# Reading a nanobody interface on an EF-Tu domain

The target is a gammaproteobacterial protein containing the C-terminal domain of translation elongation factor EF-Tu/EF1A.

Target sequence: MDLVITFTSPSDGGREHLPDLLGGQYRPHVVDGRPRDEYLGVQFVGCSVTPDFNVEIPVTVRLPYKGVDYSAPKVGARFIIKEGGKTVGGGRVAKL

Starting nanobody: EVQLVESGGGLVQAGGSLRLSCVASGIIDSNSSMAWYRQPPGNERDWVATILGSWTDYADSVKGRFTVSRDNAKNTLYLQMNSLEPEDTATYYCWDFDSRIWGQGTLVTVSS

Co-folded model of the target and the binder:
């Protein structure tokens, strides 16, 4: 699944440092902003650009967990990125 | 416990403007993500706009016409709606991603 994301800066409450987007170890949740309030664990596995705060970053993620009662995210779906209770950015689904 | 109260809805003619407010009671993190949704009559709630710190995002149908903003000192989320169209007729809800709380909604009716 391909996403376009933005990490917010520390002054906006985001991360102090950008995570490693390539190593498969960064596994936050995305929260769909629809009324059903769905949490989805994702694994970051690809990024074709040098990431920076407050810029749009194309990334590739895997969906390591399935079996929730909702359908997979749709192209254009909007979400925020959470690490536990902390919001660190947002984005959209670019390609399924 | 957090509660959200929307206001500012009403009847407006096409091409007009409205400003919606969503006042939060209780403690909301100033860096929390909040959003506006709308539910047209007989339809599901659709996402309108999100704000997270200084970052904002909009549905394609409202880009350039709607502006989301917040005043953290007043615990208030705003939606400035310009160039309103009949298709913007809906009940507008605010949403807080951290507390997972909806407001009760404010009705906007746009007549042609």
């Amino acid at each position: 699944m391909d996403l376009v994301i933005t990490f917010t800066s520390p002054s906006d409450g985001g991360r102090e440092h950008l995570p490693d987007l390539l190593g498969g170890q960064y596994r936050p949740h995305v929260v769909d902003g629809r009324p059903r309030d769905e949490y989805l664990g994702v694994q970051f596995v690809g990024c074709s650009v040098t990431p920076d705060f407050n810029v749009e970053i194309p990334v590739t993620v895997r969906l390591p967990y399935k079996g929730v009662d909702y359908s997979a995210p749709k192209v254009g779906a909007r979400f925020i990125i959470k690490e536990g209770g902390k919001t660190v950015g947002g984005g959209r689904v670019a390609k399924l | 416990e957090v509660q959200l109260v929307e206001s500012g809805g009403g009847l407006v003619q096409a091409g007009g403007s409205l400003r919606l407010s969503c006042v939060a009671s209780g403690i909301i993190d100033s860096n929390s993500s909040m959003a506006w949704y709308r539910q047209p009559p007989g339809n599901e709630r659709d996402w309108v706009a999100t704000i997270l710190g200084s970052w904002t995002d909009y549905a394609d149908s409202v880009k350039g016409r709607f502006t989301v903003s917040r005043d953290n000192a007043k615990n208030t989320l705003y939606l400035q709606m310009n160039s309103l169209e009949p298709e913007d007729t809906a009940t507008y809800y605010c949403w807080d991603f951290d507390s997972r709380i909806w407001g009760q909604g404010t009705l906007v009716t746009v007549s042609s």

The site spans strands, including Thr6, Arg78, Ile80, Lys82 and Thr87, and loops, including Thr8, Asp12 and the stretch from Asp32 to Tyr39. Numbering is sequential along each chain, without an antibody scheme.

All structures and binding changes here are computational predictions, not observations. Each mutant changes the binder and is compared with the baseline, the best design so far.

## 1. Leu52Phe

Leu52Phe is predicted to make the binder bind worse. In CDR2, Leu52 rests against the target's Thr8, Thr87 and Gly89. The mutant has no reliable pose, so poor fit of the larger ring is only an inference. Leucine stays.

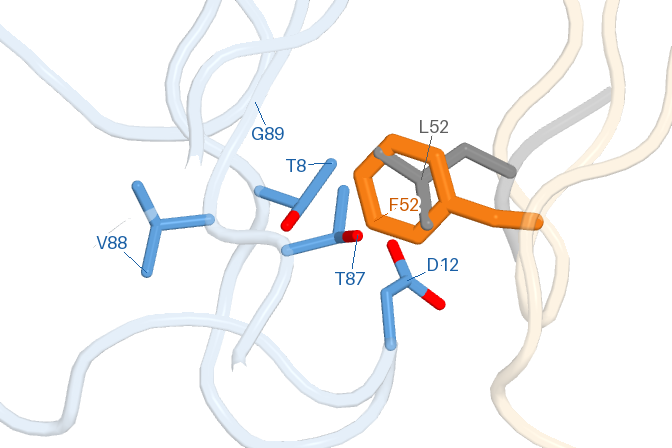
Leu52Phe near target Thr8, Thr87 and Gly89, with the old side chain gray, the new one orange and target residues blue. Dashes in these pictures mark polar contacts in a single prediction; only those that persist from model to model count as bonds in the text.

## 2. Trp55Arg

Trp55Arg flags a possible affinity loss in the model. This CDR2 tryptophan covers the target's Thr6, Thr8 and Gly90. The mutant cannot be placed confidently, but a flexible, charged chain may substitute poorly for a flat ring on this uncharged patch. Tryptophan stays.

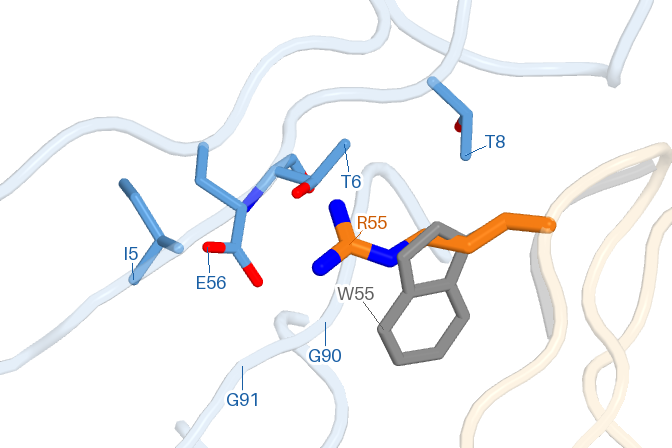
Trp55Arg laid onto the baseline's pose, near target Thr6, Thr8 and Gly90.

## 3. Ser33Gly

Computationally, the binder carrying Ser33Gly compares favorably with the baseline. Ser33 in CDR1 touches the target's Ile80, whereas glycine makes no lasting contact. Contacts do not explain the gain, though removing a hydroxyl beside a hydrophobic residue might help. This becomes the baseline.

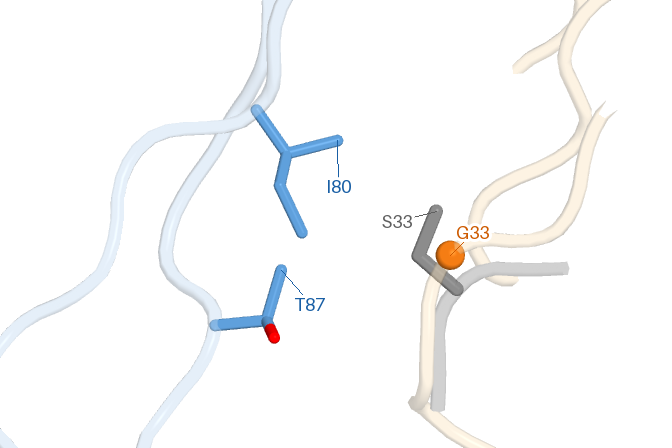
Ser33Gly near target Ile80 and Thr87.

## 4. Ser32Asp and Arg100Ala

Per the model, Ser32Asp with Arg100Ala probably impairs recognition. Ser32 in CDR1 has no stable contact, while Arg100 in CDR3 lies along the target's Arg36, Asp37 and Tyr39 and hydrogen-bonds to the Arg36 backbone. The mutant's pose is uncertain, and either change could be responsible. Neither is kept.

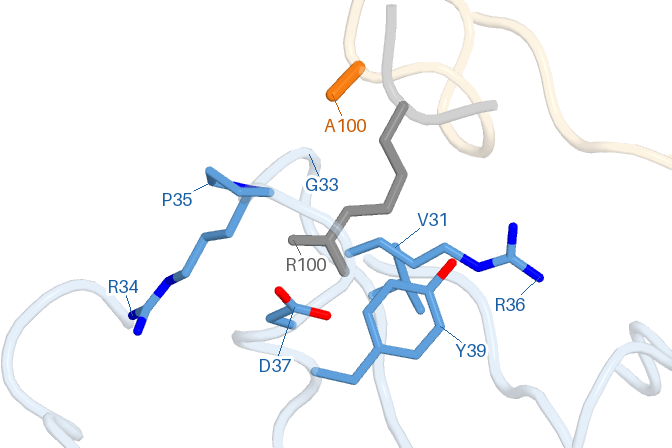
Arg100Ala near target Arg36, Asp37 and Tyr39.

## 5. Gly53Asn and Asp57Ala

Gly53Asn with Asp57Ala makes predicted binding much worse. Both sit in CDR2, where Gly53 grazes the target's Asp12 and Asp57 forms a salt bridge with its Arg78. No dependable pose emerges. Alanine cannot make that bridge, a plausible cost that this pair does not isolate. Both are dropped.

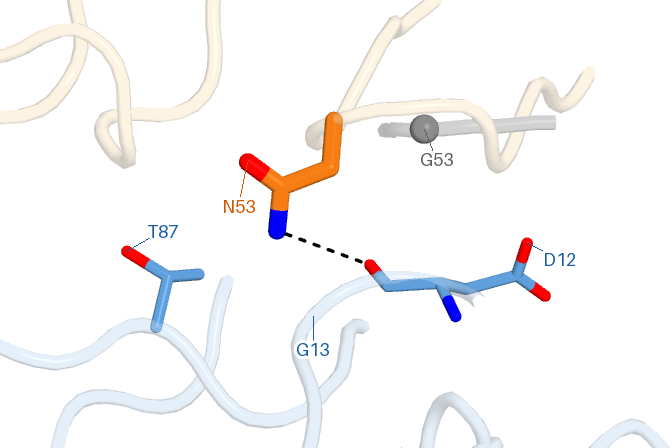
Gly53Asn near target Asp12 and Gly13.

## 6. Trp55Asn and Arg100Leu

Trp55Asn with Arg100Leu flags a possible large loss of modelled affinity. Asparagine offers less surface than tryptophan to the target's Thr6 and Gly90, and leucine's side chain cannot hydrogen-bond to the target's Arg36 backbone. Either could matter, but the mutant gives no trustworthy pose to inspect. The baseline stands.

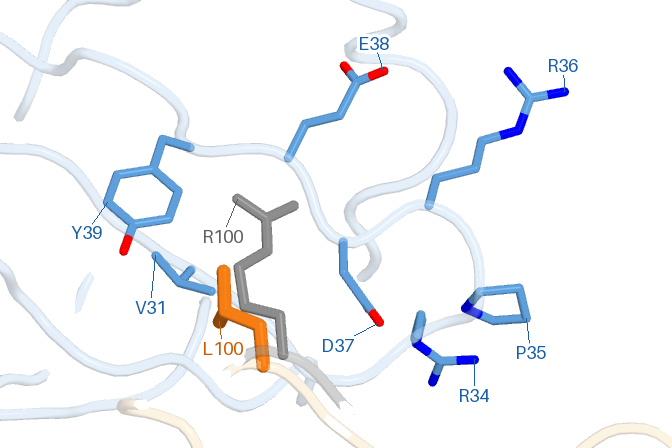
Arg100Leu near target Arg36, Asp37 and Tyr39.

## 7. Trp95Leu

The binder carrying Trp95Leu is computed to bind better than the baseline. Both side chains at this CDR3 position meet the target's Gly33, so the differences lie elsewhere.

Binder Asp98 gains a backbone hydrogen bond with target Tyr39, and binder Trp55 trades target Gly90 for Thr8. Against that, binder Asn31 and Phe97 lose target Gly13 and Val31 respectively, and binder Asp57 approaches the like-charged target Glu56. The smaller leucine may let the interface settle differently. It is carried forward.

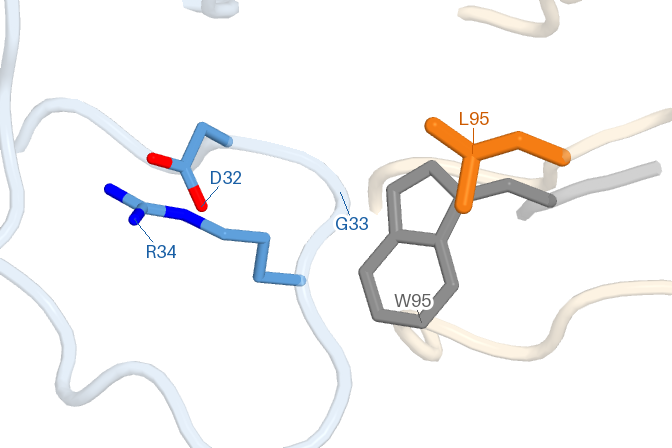
Trp95Leu near target Asp32, Gly33 and Arg34.

## 8. Trp55His

Per the model, Trp55His probably leaves recognition intact. Histidine keeps the target's Thr6 but loses Thr8. Meanwhile binder Leu52 leaves target Thr87, and binder Asn31 reaches target Asp12. Given the arginine and asparagine mutants, a flat ring may be what counts here. With no clear gain, tryptophan stays.

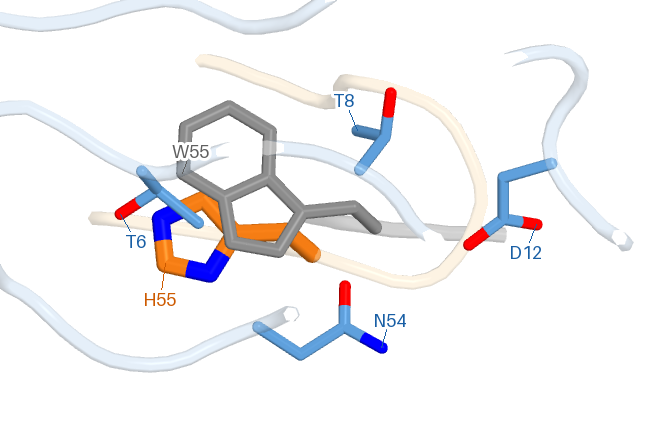
Trp55His near target Thr6 and Thr8.

## 9. Ser54Val and Arg100Lys

Ser54Val with Arg100Lys is predicted to weaken binding greatly. Ser54 in CDR2 hydrogen-bonds to the target's Asp12 through backbone and side chain, while valine merely brushes it. Binder Trp55 also loses target Thr8.

Lysine keeps arginine's contacts with target Val31 and Tyr39 and adds a hydrogen bond to the Glu38 backbone. Losing the bonds to Asp12 therefore seems the likelier cause, though the changes are not separated. Neither is kept.

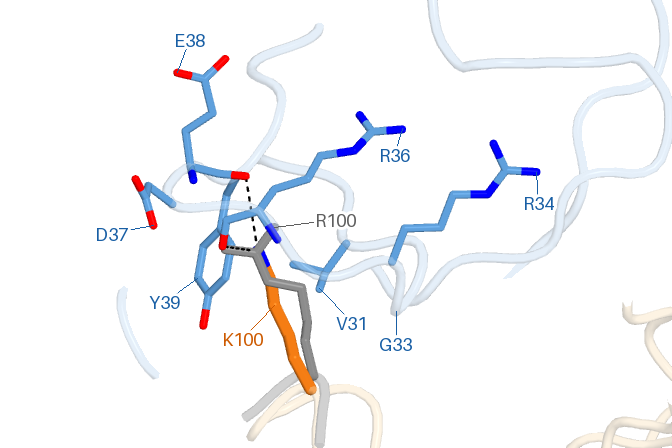
Arg100Lys near target Val31, Glu38 and Tyr39.

## 10. Leu52Phe and Phe97Tyr

Leu52Phe with Phe97Tyr flags a possible steep fall in predicted affinity. Phe52 adds the target's Gly90 to leucine's contacts, and Tyr97 in CDR3 adds the target's Val31 to Asp32 and Ile80. Yet binder Ser54 loses its backbone hydrogen bond to target Asp12, while binder Asp57 moves away from target Glu56.

More contact need not mean better fit. Phe52 was also unfavorable alone, so tyrosine's share is unknown. Both are dropped.

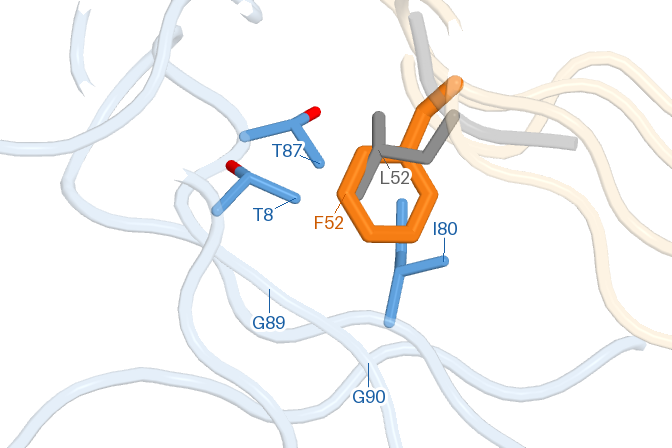
Leu52Phe near target Thr8, Thr87, Gly89 and Gly90.

## 11. Arg100His

Computationally, the binder carrying Arg100His compares unfavorably with the baseline. Histidine keeps the target's Val31 and hydrogen-bonds to its Asp32 backbone, but no longer reaches Tyr39. The shorter, stiffer ring may suit this loop poorly. Arginine stays.

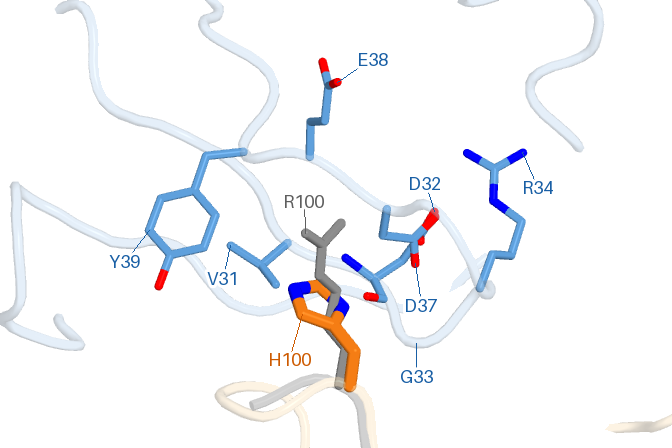
Arg100His near target Val31, Asp32 and Tyr39.

## 12. Leu52Ile and Gly53Asn

Per the model, Leu52Ile with Gly53Asn probably enhances recognition. Isoleucine keeps the target's Thr8, Thr87 and Gly89 and adds hydrophobic contact with Ile80. Where glycine only skimmed the target's Asp12, asparagine nestles against it and hydrogen-bonds to its backbone.

Either or both may contribute, and both enter the baseline. Asn53's presence here also makes Asp57Ala the likelier problem in mutant 5.

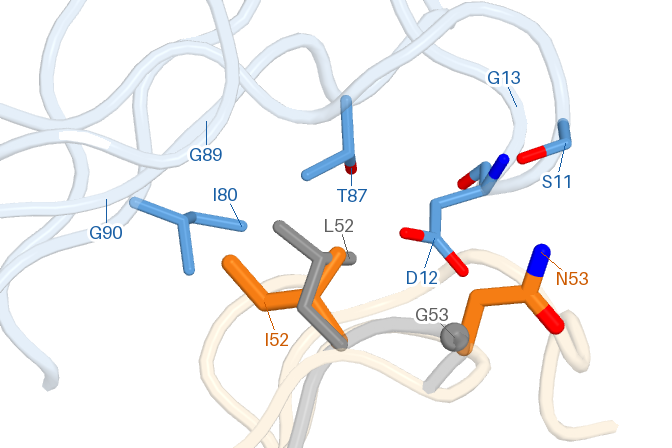
Leu52Ile and Gly53Asn near target Asp12, Ile80, Thr87 and Gly89.

## 13. Asn31Ser and Ser32Ile

Asn31Ser with Ser32Ile makes predicted binding worse. In CDR1, Asn31 lightly touches the target's Asp12 and Thr87, and Ser32 grazes Thr87. Afterwards only the slight contact between binder Ser31 and target Thr87 remains. Such marginal contacts explain little. The baseline stands.

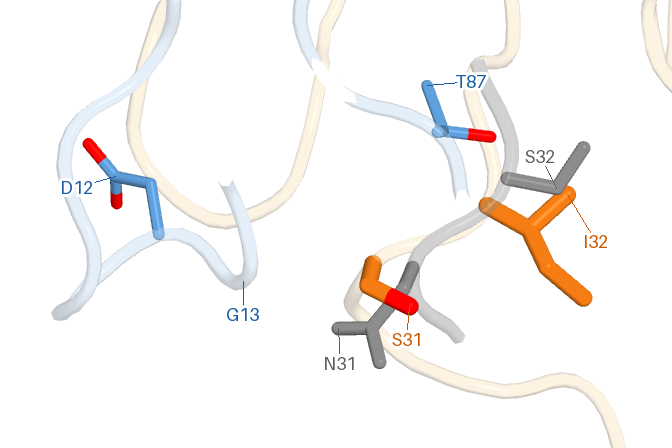
Asn31Ser and Ser32Ile near target Asp12 and Thr87.

## 14. Asp98Glu and Arg100Ala

Asp98Glu with Arg100Ala is flagged as possibly neutral for predicted affinity. In CDR3, glutamate preserves aspartate's salt bridge to the target's Lys82 and backbone hydrogen bond with Tyr39, but loses the side-chain bond to Tyr39.

Arginine had spanned target Val31, Gly33, Arg36 and Tyr39, bonding to the Arg36 and Glu38 backbones. Alanine touches only Gly33, and binder Phe97 loses target Phe79. The contacts do not explain why this costs so little, but Arg100 appears dispensable in this setting. The baseline is unchanged.

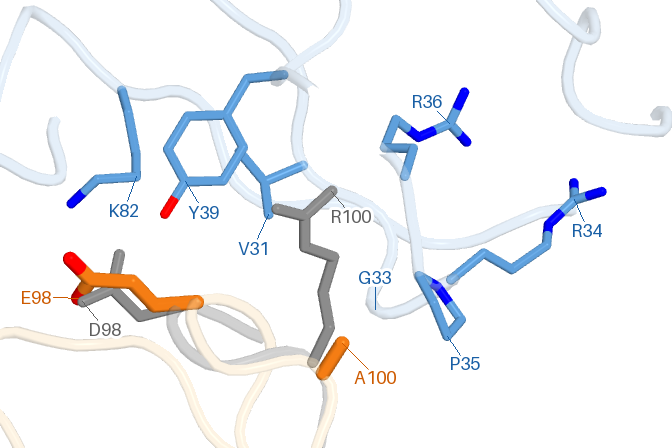
Asp98Glu and Arg100Ala near target Gly33, Arg36, Tyr39 and Lys82.

## 15. Leu95Phe

The binder carrying Leu95Phe is computed to bind less well than the baseline. The ring adds the target's Asp32 to Gly33, and binder Phe97 and Trp102 gain target Val31 and Gly33 respectively. However, Phe97 loses target Arg78, and binder Asp98 loses its side-chain bond to target Tyr39 and its packing against Lys82. Like tryptophan, phenylalanine may be too bulky for CDR3 to seat well. Leucine stays.

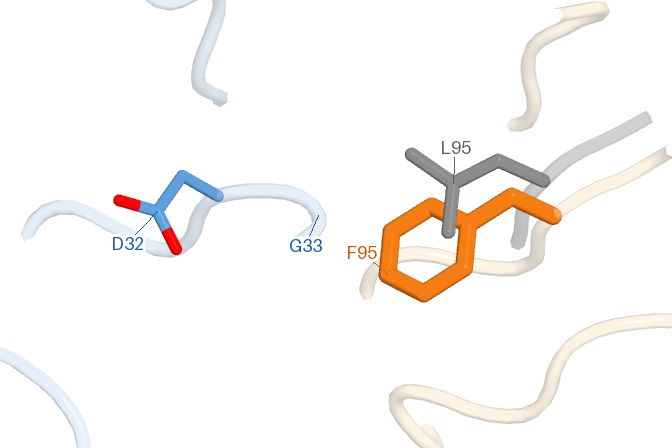
Leu95Phe near target Asp32 and Gly33.

## 16. Asn53Ser and Asp57Tyr

Per the model, Asn53Ser with Asp57Tyr probably impairs recognition severely. Asn53 had bonded to the target's Asp12 backbone, and Asp57 had paired with its Arg78 despite nearby Glu56. The mutant cannot be positioned reliably. As in mutant 5, the salt bridge is forfeited, but again alongside another change. Neither is kept.

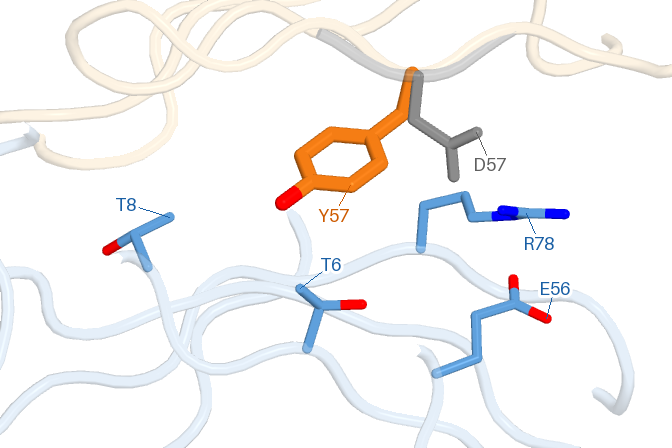
Asp57Tyr laid onto the baseline's pose, near target Glu56 and Arg78.

## What this target wants from a binder

The best design is mutant 12, carrying Ser33Gly, Leu52Ile, Gly53Asn and Trp95Leu. It is predicted to bind far better than the starting nanobody, with moderate confidence in the interface.

Final sequence: EVQLVESGGGLVQAGGSLRLSCVASGIIDSNSGMAWYRQPPGNERDWVATIINSWTDYADSVKGRFTVSRDNAKNTLYLQMNSLEPEDTATYYCLDFDSRIWGQGTLVTVSS

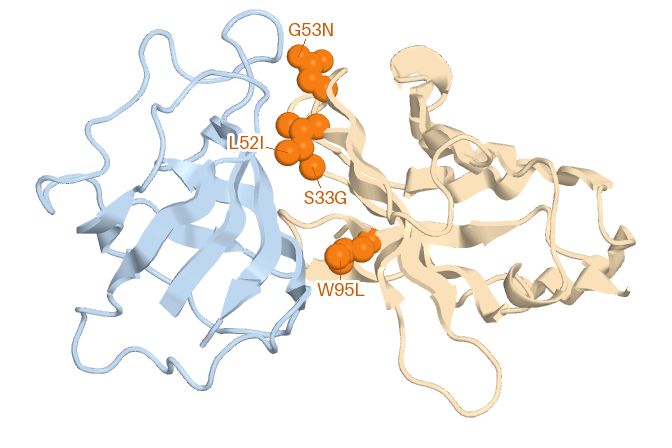
The final complex, with the target pale blue, the binder pale orange and side chains that differ from the start as orange spheres.

In CDR2, the predictions favor a branched aliphatic residue at 52 against the target's strands and a flat ring at 55 over its Thr6. They favor hydrogen bonding from Asn53 and Ser54 to target Asp12, and an acid at 57 facing target Arg78, although those positions changed only in pairs. In CDR1, glycine is preferred to serine at 33.

In CDR3, they favor leucine at 95 beside target Gly33. Phe97 covers target Ile80, and either acid at 98 pairs with target Lys82. Arginine at 100 is preferred to histidine, though alanine is tolerated alongside Glu98.

The predictions argue against phenylalanine at 52, large aromatics at 95 and arginine at 55. More tentatively, they discourage giving up the binder's polar links to target Asp12 and Arg78.